# Nanobody mutations at the interface with Ascaris lumbricoides 3-hydroxyacyl-CoA dehydrogenase

Target sequence: MISAEDTPGFIVNRLLVPYIFEALRMAERGDASMKDIDTAMKLGAGYPMGPFELADYVGLDTTKFIQDGWHEAFPDEALFKPSELLNKLVAEGKYGRKTGQGFYEY

Starting nanobody, numbered sequentially along the chain: QVQLVESGGRLVQTGGSLRLSCAASGDTPGIVAMGWFRQAPGKEREFVAAILRKSGKTYYADSVAGRFTISRDNAKNTVALQMNSLKPEDTAIYYCAALVKSYGLSLYFYWGQGTQVTVSS

Every structure and binding outcome described here is a computational prediction, not a measurement.

## CDR2 and CDR3 contacts

The mutant L52Y+K101I+L105M ranks better than the starting nanobody and becomes the running best. In CDR2, Y52 keeps the leucine's contacts with target F65, D68 and E72, adds G69, and hydrogen-bonds to the F65 backbone. A tyrosine can both cover a helix surface and anchor to it, which may help here. In CDR3, I101 still touches target F74 but gives up a hydrogen bond to the A73 backbone, while M105 moves from target W70, F74 and E77 to F10 and R14. The pose shifts, and no single mutation can be credited.

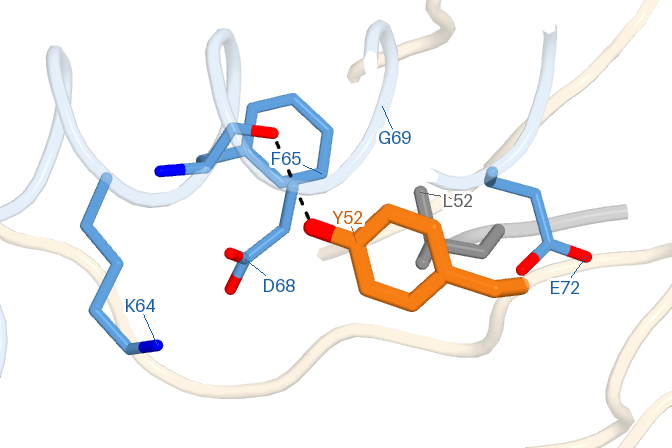
L52Y beside target F65, D68, G69 and E72, with the old side chain gray, the new one orange and target residues blue. In every panel, a dashed line is a polar contact in that particular model; the text goes by what most predictions agree on, which may be fewer bonds.

K54H+L107F+Y108M ranks far worse than the running best. In CDR2, H54 retains a backbone hydrogen bond to target E72 but no longer packs against it. In CDR3, F107 loses the backbone hydrogen bond to target N13 and trades G69 for I66, and M108 lacks the tyrosine's contact with F10. The pose shifts, possibly to accommodate the larger ring at 107.

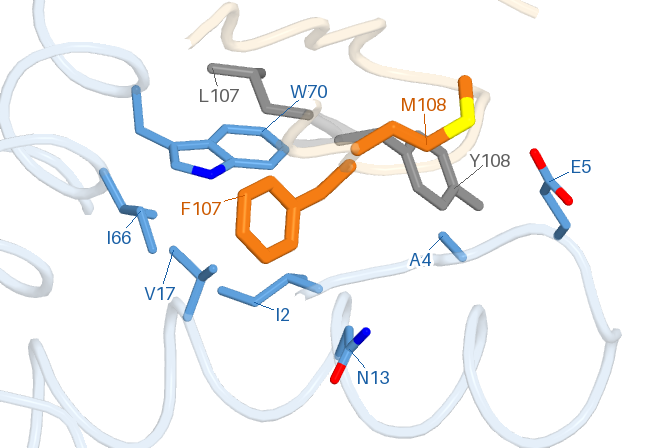
L107F and Y108M with target residues including N13, I66 and W70.

V32A+Y52I+S106Y is predicted to be strongly deleterious, and no reliable binding mode emerges. In the running best, V32 of CDR1 rests on target G69, E72 and A73, while S106 of CDR3 sits against F10, R14 and W70 and hydrogen-bonds to N13. Shrinking the valine, crowding the serine's site or removing the Y52 hydroxyl could each contribute.

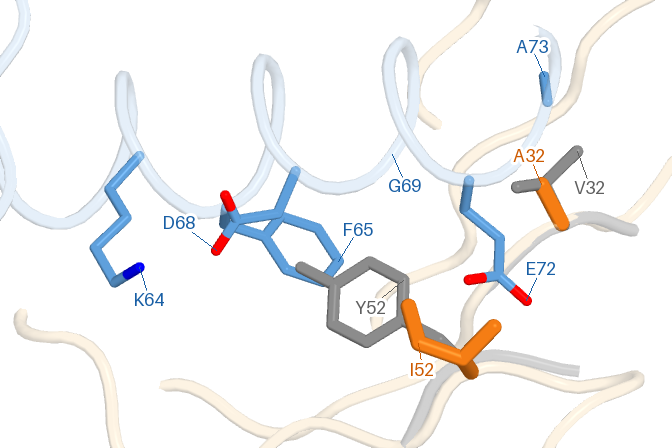
Y52I and V32A laid onto the earlier pose, near target F65, G69, E72 and A73.

## CDR1 and its neighbors along the F65–A73 helix

G35F+G104N+Y110S is far inferior by the score. F35 in CDR1 packs on target F65 and N104 in CDR3 on F10, where the glycines made little contact. Position 110 has no consistent partner before or after. Binder V32, however, loses target E72 and A73, and framework F37 loses T62, suggesting that the added bulk displaces existing contacts.

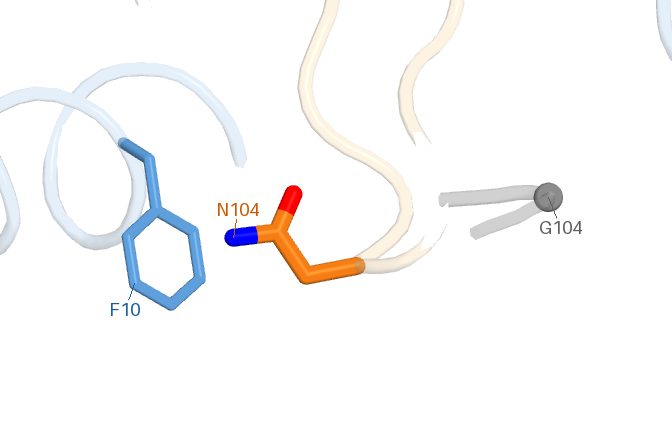
G104N near target F10, with the old binder laid onto the new pose.

S55T+L99F is predicted to destabilize the complex severely, leaving its arrangement uncertain. S55 in CDR2 had hydrogen-bonded to target E72 through both backbone and side chain, and L99 in CDR3 had packed on F65 and I66. Both replacements preserve the chemistry but add volume, so space may be limited at either site.

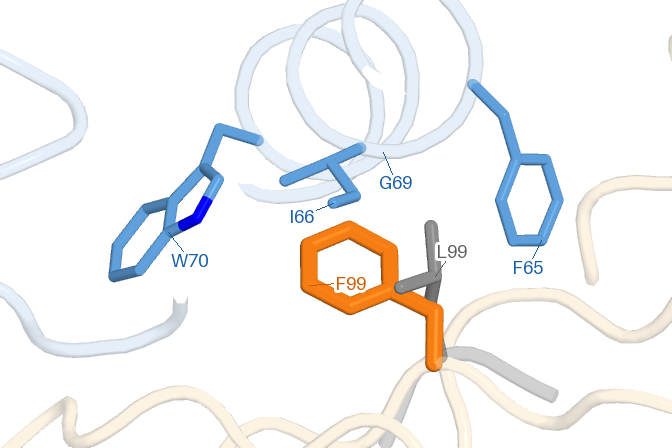
L99F with target F65, I66, G69 and W70.

V32L alone ranks far below the running best. Valine touches target G69, E72 and A73, whereas leucine reaches only A73. The pose shifts, and binder A97 loses target F65. A short, branched side chain appears to fit this close approach to the helix better than a longer one.

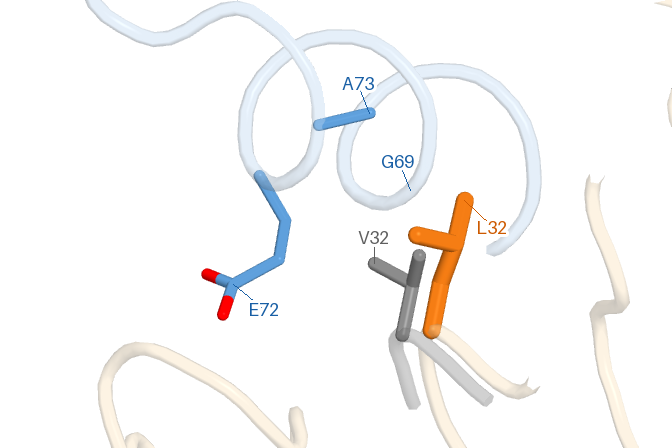
V32L against target G69, E72 and A73.

## CDR3 near target F10 and R14

I101K+Y103R is predicted to be beneficial and is carried forward. The restored K101 packs on target A73 instead of F74. R103 hydrogen-bonds to target T7 and lies against F10, where the tyrosine had no lasting contact; arginine's reach and polar tip plausibly allow both. Nearby, binder G104 gains a backbone hydrogen bond to target R14, and M105 exchanges F10 for F74 and E77. The shares of the two mutations remain unresolved.

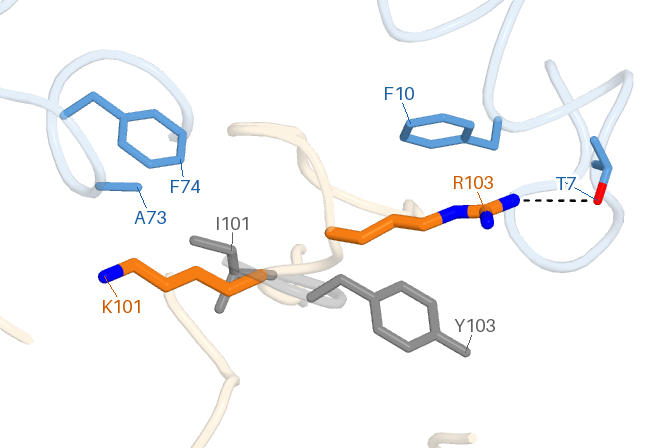
Y103R and I101K with target T7, F10, A73 and F74.

## Position 52 and the surface around target F65

Y52N+A97H is predicted to be highly damaging and yields no dependable pose. Asparagine can hydrogen-bond, but is probably too short to replace the tyrosine's coverage of target F65, D68, G69 and E72. Histidine also puts a polar ring where the small A97 of CDR3 packed on F65.

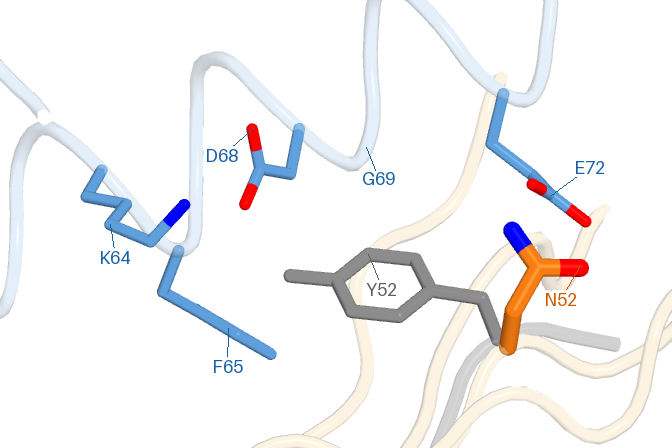
Y52N laid onto the earlier pose, beside target F65, D68, G69 and E72.

A33G+Y52L+M105L is predicted to be neutral, so the running best stands. L52 loses target G69 and the hydrogen bond to the F65 backbone, while binder K57 gains a salt bridge to D68 but approaches the like-charged K64. L105 keeps target F74 and E77 and moves its backbone hydrogen bond from R14 to W70. In CDR1, G33 only grazes F65, as the alanine did.

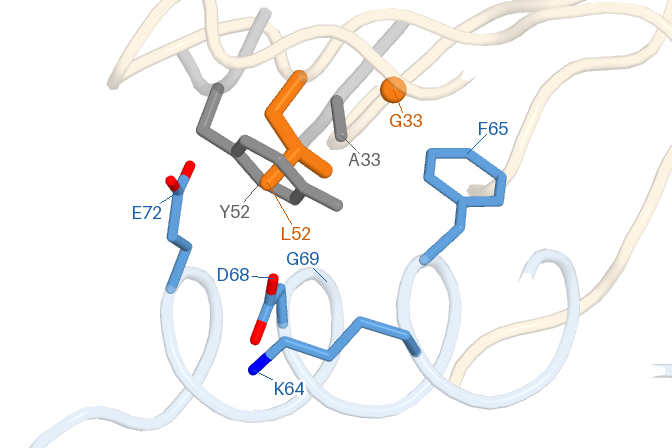
Y52L and A33G near target F65, D68, G69 and E72.

Y52L by itself ranks far worse. The pose shifts, with the same losses at target G69 and the F65 backbone and the same salt bridge from binder K57 to D68. This isolates a predicted preference for tyrosine in the running best. A33G, M105L or both apparently compensate in the preceding mutant, although the contacts do not show how.

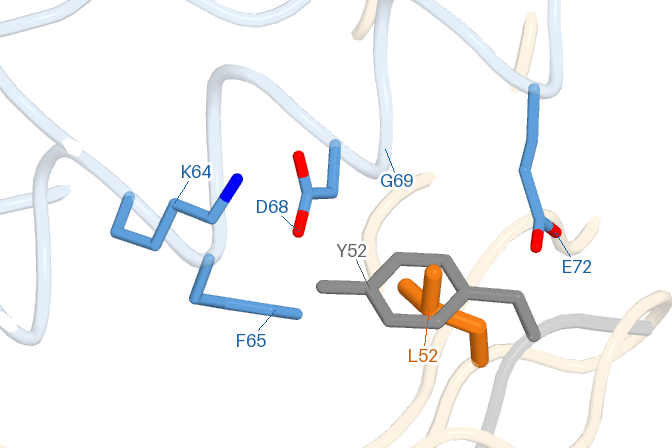
Y52L with target K64, F65, D68, G69 and E72.

## The end of CDR3 and the target's N-terminal region

Y108M is predicted to stabilize the complex and joins the running best. The tyrosine had packed on target A4 and F10 and hydrogen-bonded to the A4 backbone. Methionine keeps F10 and adds N13, while binder L107 gains target A73 and Y110 loses a hydrogen bond to E5. A flexible hydrophobic chain may let the loop settle more closely, outweighing the lost bonds. The result also points toward K54H, L107F or the different background as the reason the earlier mutant containing Y108M fared poorly.

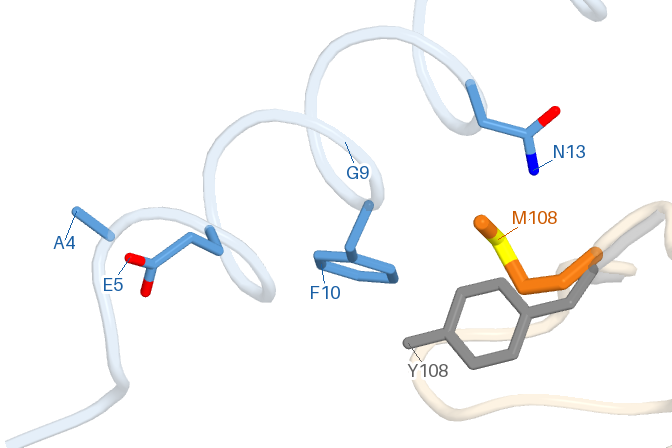
Y108M among target A4, E5, G9, F10 and N13.

Y52K+L107E ranks much worse, with no trustworthy model of the complex. L107 had packed on target G69, W70, A73 and F74, with its backbone hydrogen-bonded to N13. A carboxylate would probably be costly to bury in that largely nonpolar site, and lysine removes the aromatic ring at 52.

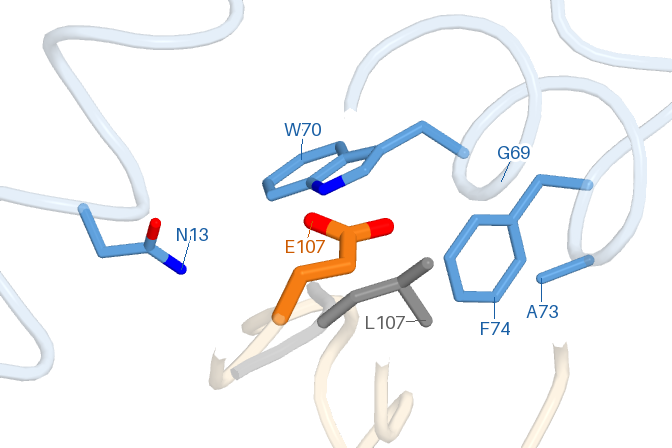
L107E laid onto the earlier pose, with target N13, G69, W70, A73 and F74.

K101I+F109S is predicted to be tolerated but brings no gain, and is not kept. I101 moves from target A73 to F74. S109 loses the phenylalanine's packing on F65 and I66 and only brushes I2, S3 and I66. Binder M105 and S106 gain contact with target F10, which may offset the missing ring.

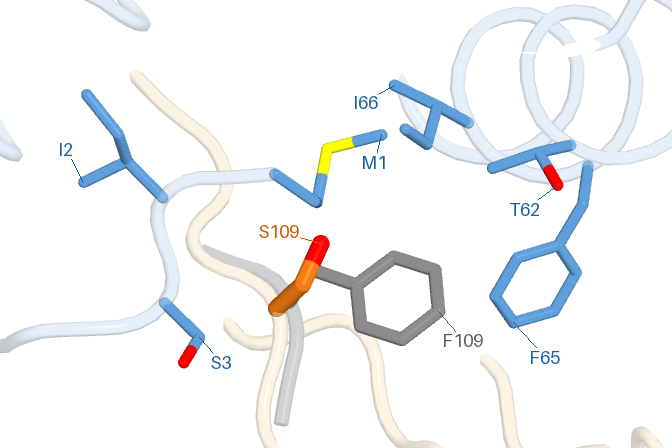
F109S near target I2, S3, F65 and I66.

## Position 33 and the CDR3 tip

A33W+R53Y+M105Q is predicted to be strongly deleterious, and the nanobody cannot be placed with confidence. A33 and the CDR2 residue R53 had only marginal contact with target F65 and E72, respectively, but that need not mean there is room for a ring. Glutamine also makes position 105 more polar where it meets target F74.

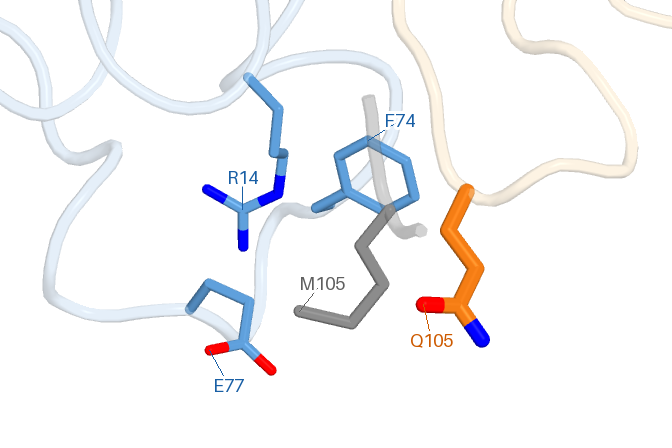
M105Q laid onto the earlier pose, with target R14, F74 and E77.

By the score, A33V+S106E is greatly inferior. V33 packs on target F65, but binder Y52 loses its contacts with F65 and G69, including the hydrogen bond. E106 touches target F10 instead of W70 and forms no salt bridge with nearby R14. The valine may crowd the tyrosine off the helix, though the glutamate could also be responsible.

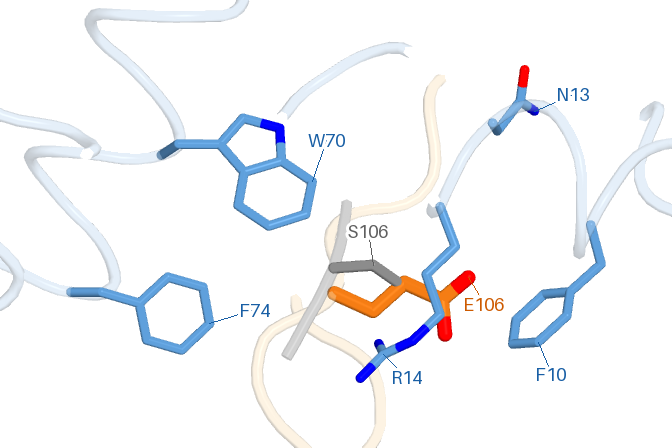
S106E with target F10, N13, R14, W70 and F74.

## Binder contacts with target R14, F65 and E72

G35N+G104E ranks far worse and gives no convincing pose. G35 had lain at the edge of target F65, and G104 had hydrogen-bonded to R14 through its backbone. Either site may need the small size or backbone freedom of glycine, which would also fit the earlier mutant that replaced both.

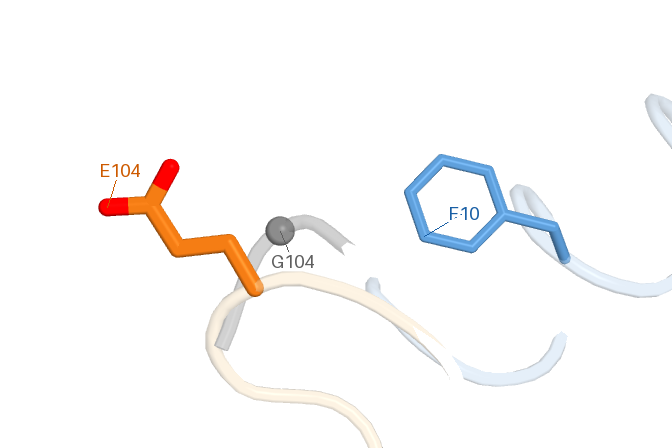
G104E laid onto the earlier pose, near target F10.

G35Y+S55T+L99A is predicted to be severely damaging, and its binding mode is undetermined. Tyrosine adds bulk beside target F65, alanine shortens the side chain that packed on F65 and I66, and threonine may disturb the hydrogen bonds to E72. Both mutants altering L99 also carry S55T, so those effects cannot be separated.

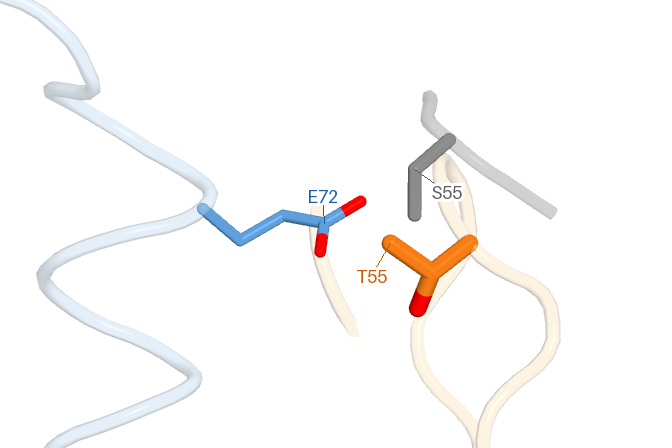
S55T beside target E72.

## The interface as a whole

The best design carries L52Y+Y103R+L105M+Y108M, ranks far better than the starting nanobody and has a confidently predicted interface.

Final sequence: QVQLVESGGRLVQTGGSLRLSCAASGDTPGIVAMGWFRQAPGKEREFVAAIYRKSGKTYYADSVAGRFTISRDNAKNTVALQMNSLKPEDTAIYYCAALVKSRGMSLMFYWGQGTQVTVSS

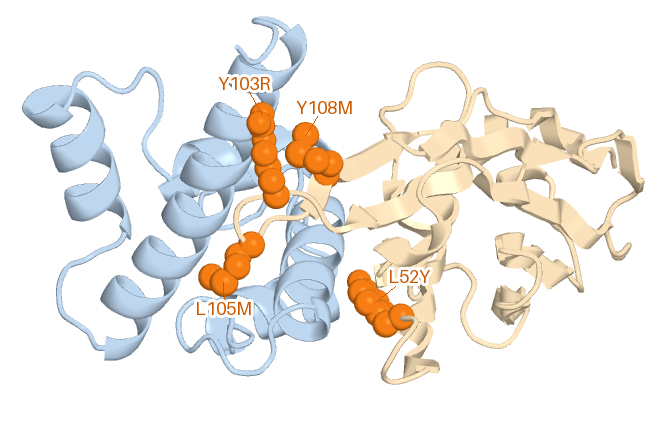
The final complex, with the target pale blue, the binder pale orange and side chains that differ from the start as orange spheres.

The predictions favor close, mostly hydrophobic coverage of the target helix bearing F65. Binder F37, F47, A50, A97, L99 and F109 surround that ring, although F109 can be replaced in at least one combination. Tyrosine is preferred at 52, where it spans target F65 to E72 and hydrogen-bonds to the backbone, and valine is preferred over leucine at 32. Binder K54 and S55 hold target E72 through hydrogen bonds.

In CDR3, the models favor flexible methionine over tyrosine at 108, against target F10 and N13. The best design also lays the long R103 on F10 and places the hydrophobic M105 and L107 against F74, with L107 reaching W70. Backbone hydrogen bonds from binder G104 and M105 to target R14, and from L107 to N13, secure the loop.

The predictions argue against enlarging the small binder residues at 33, 35, 55, 97, 104 and 106, and against charge or an aromatic ring at 107. These cautions are tentative because each comes from combined mutations. Across the modelled complexes, a new contact with target F65 or F10 is of little value when it comes with the loss of the fit of V32 or Y52 along the helix.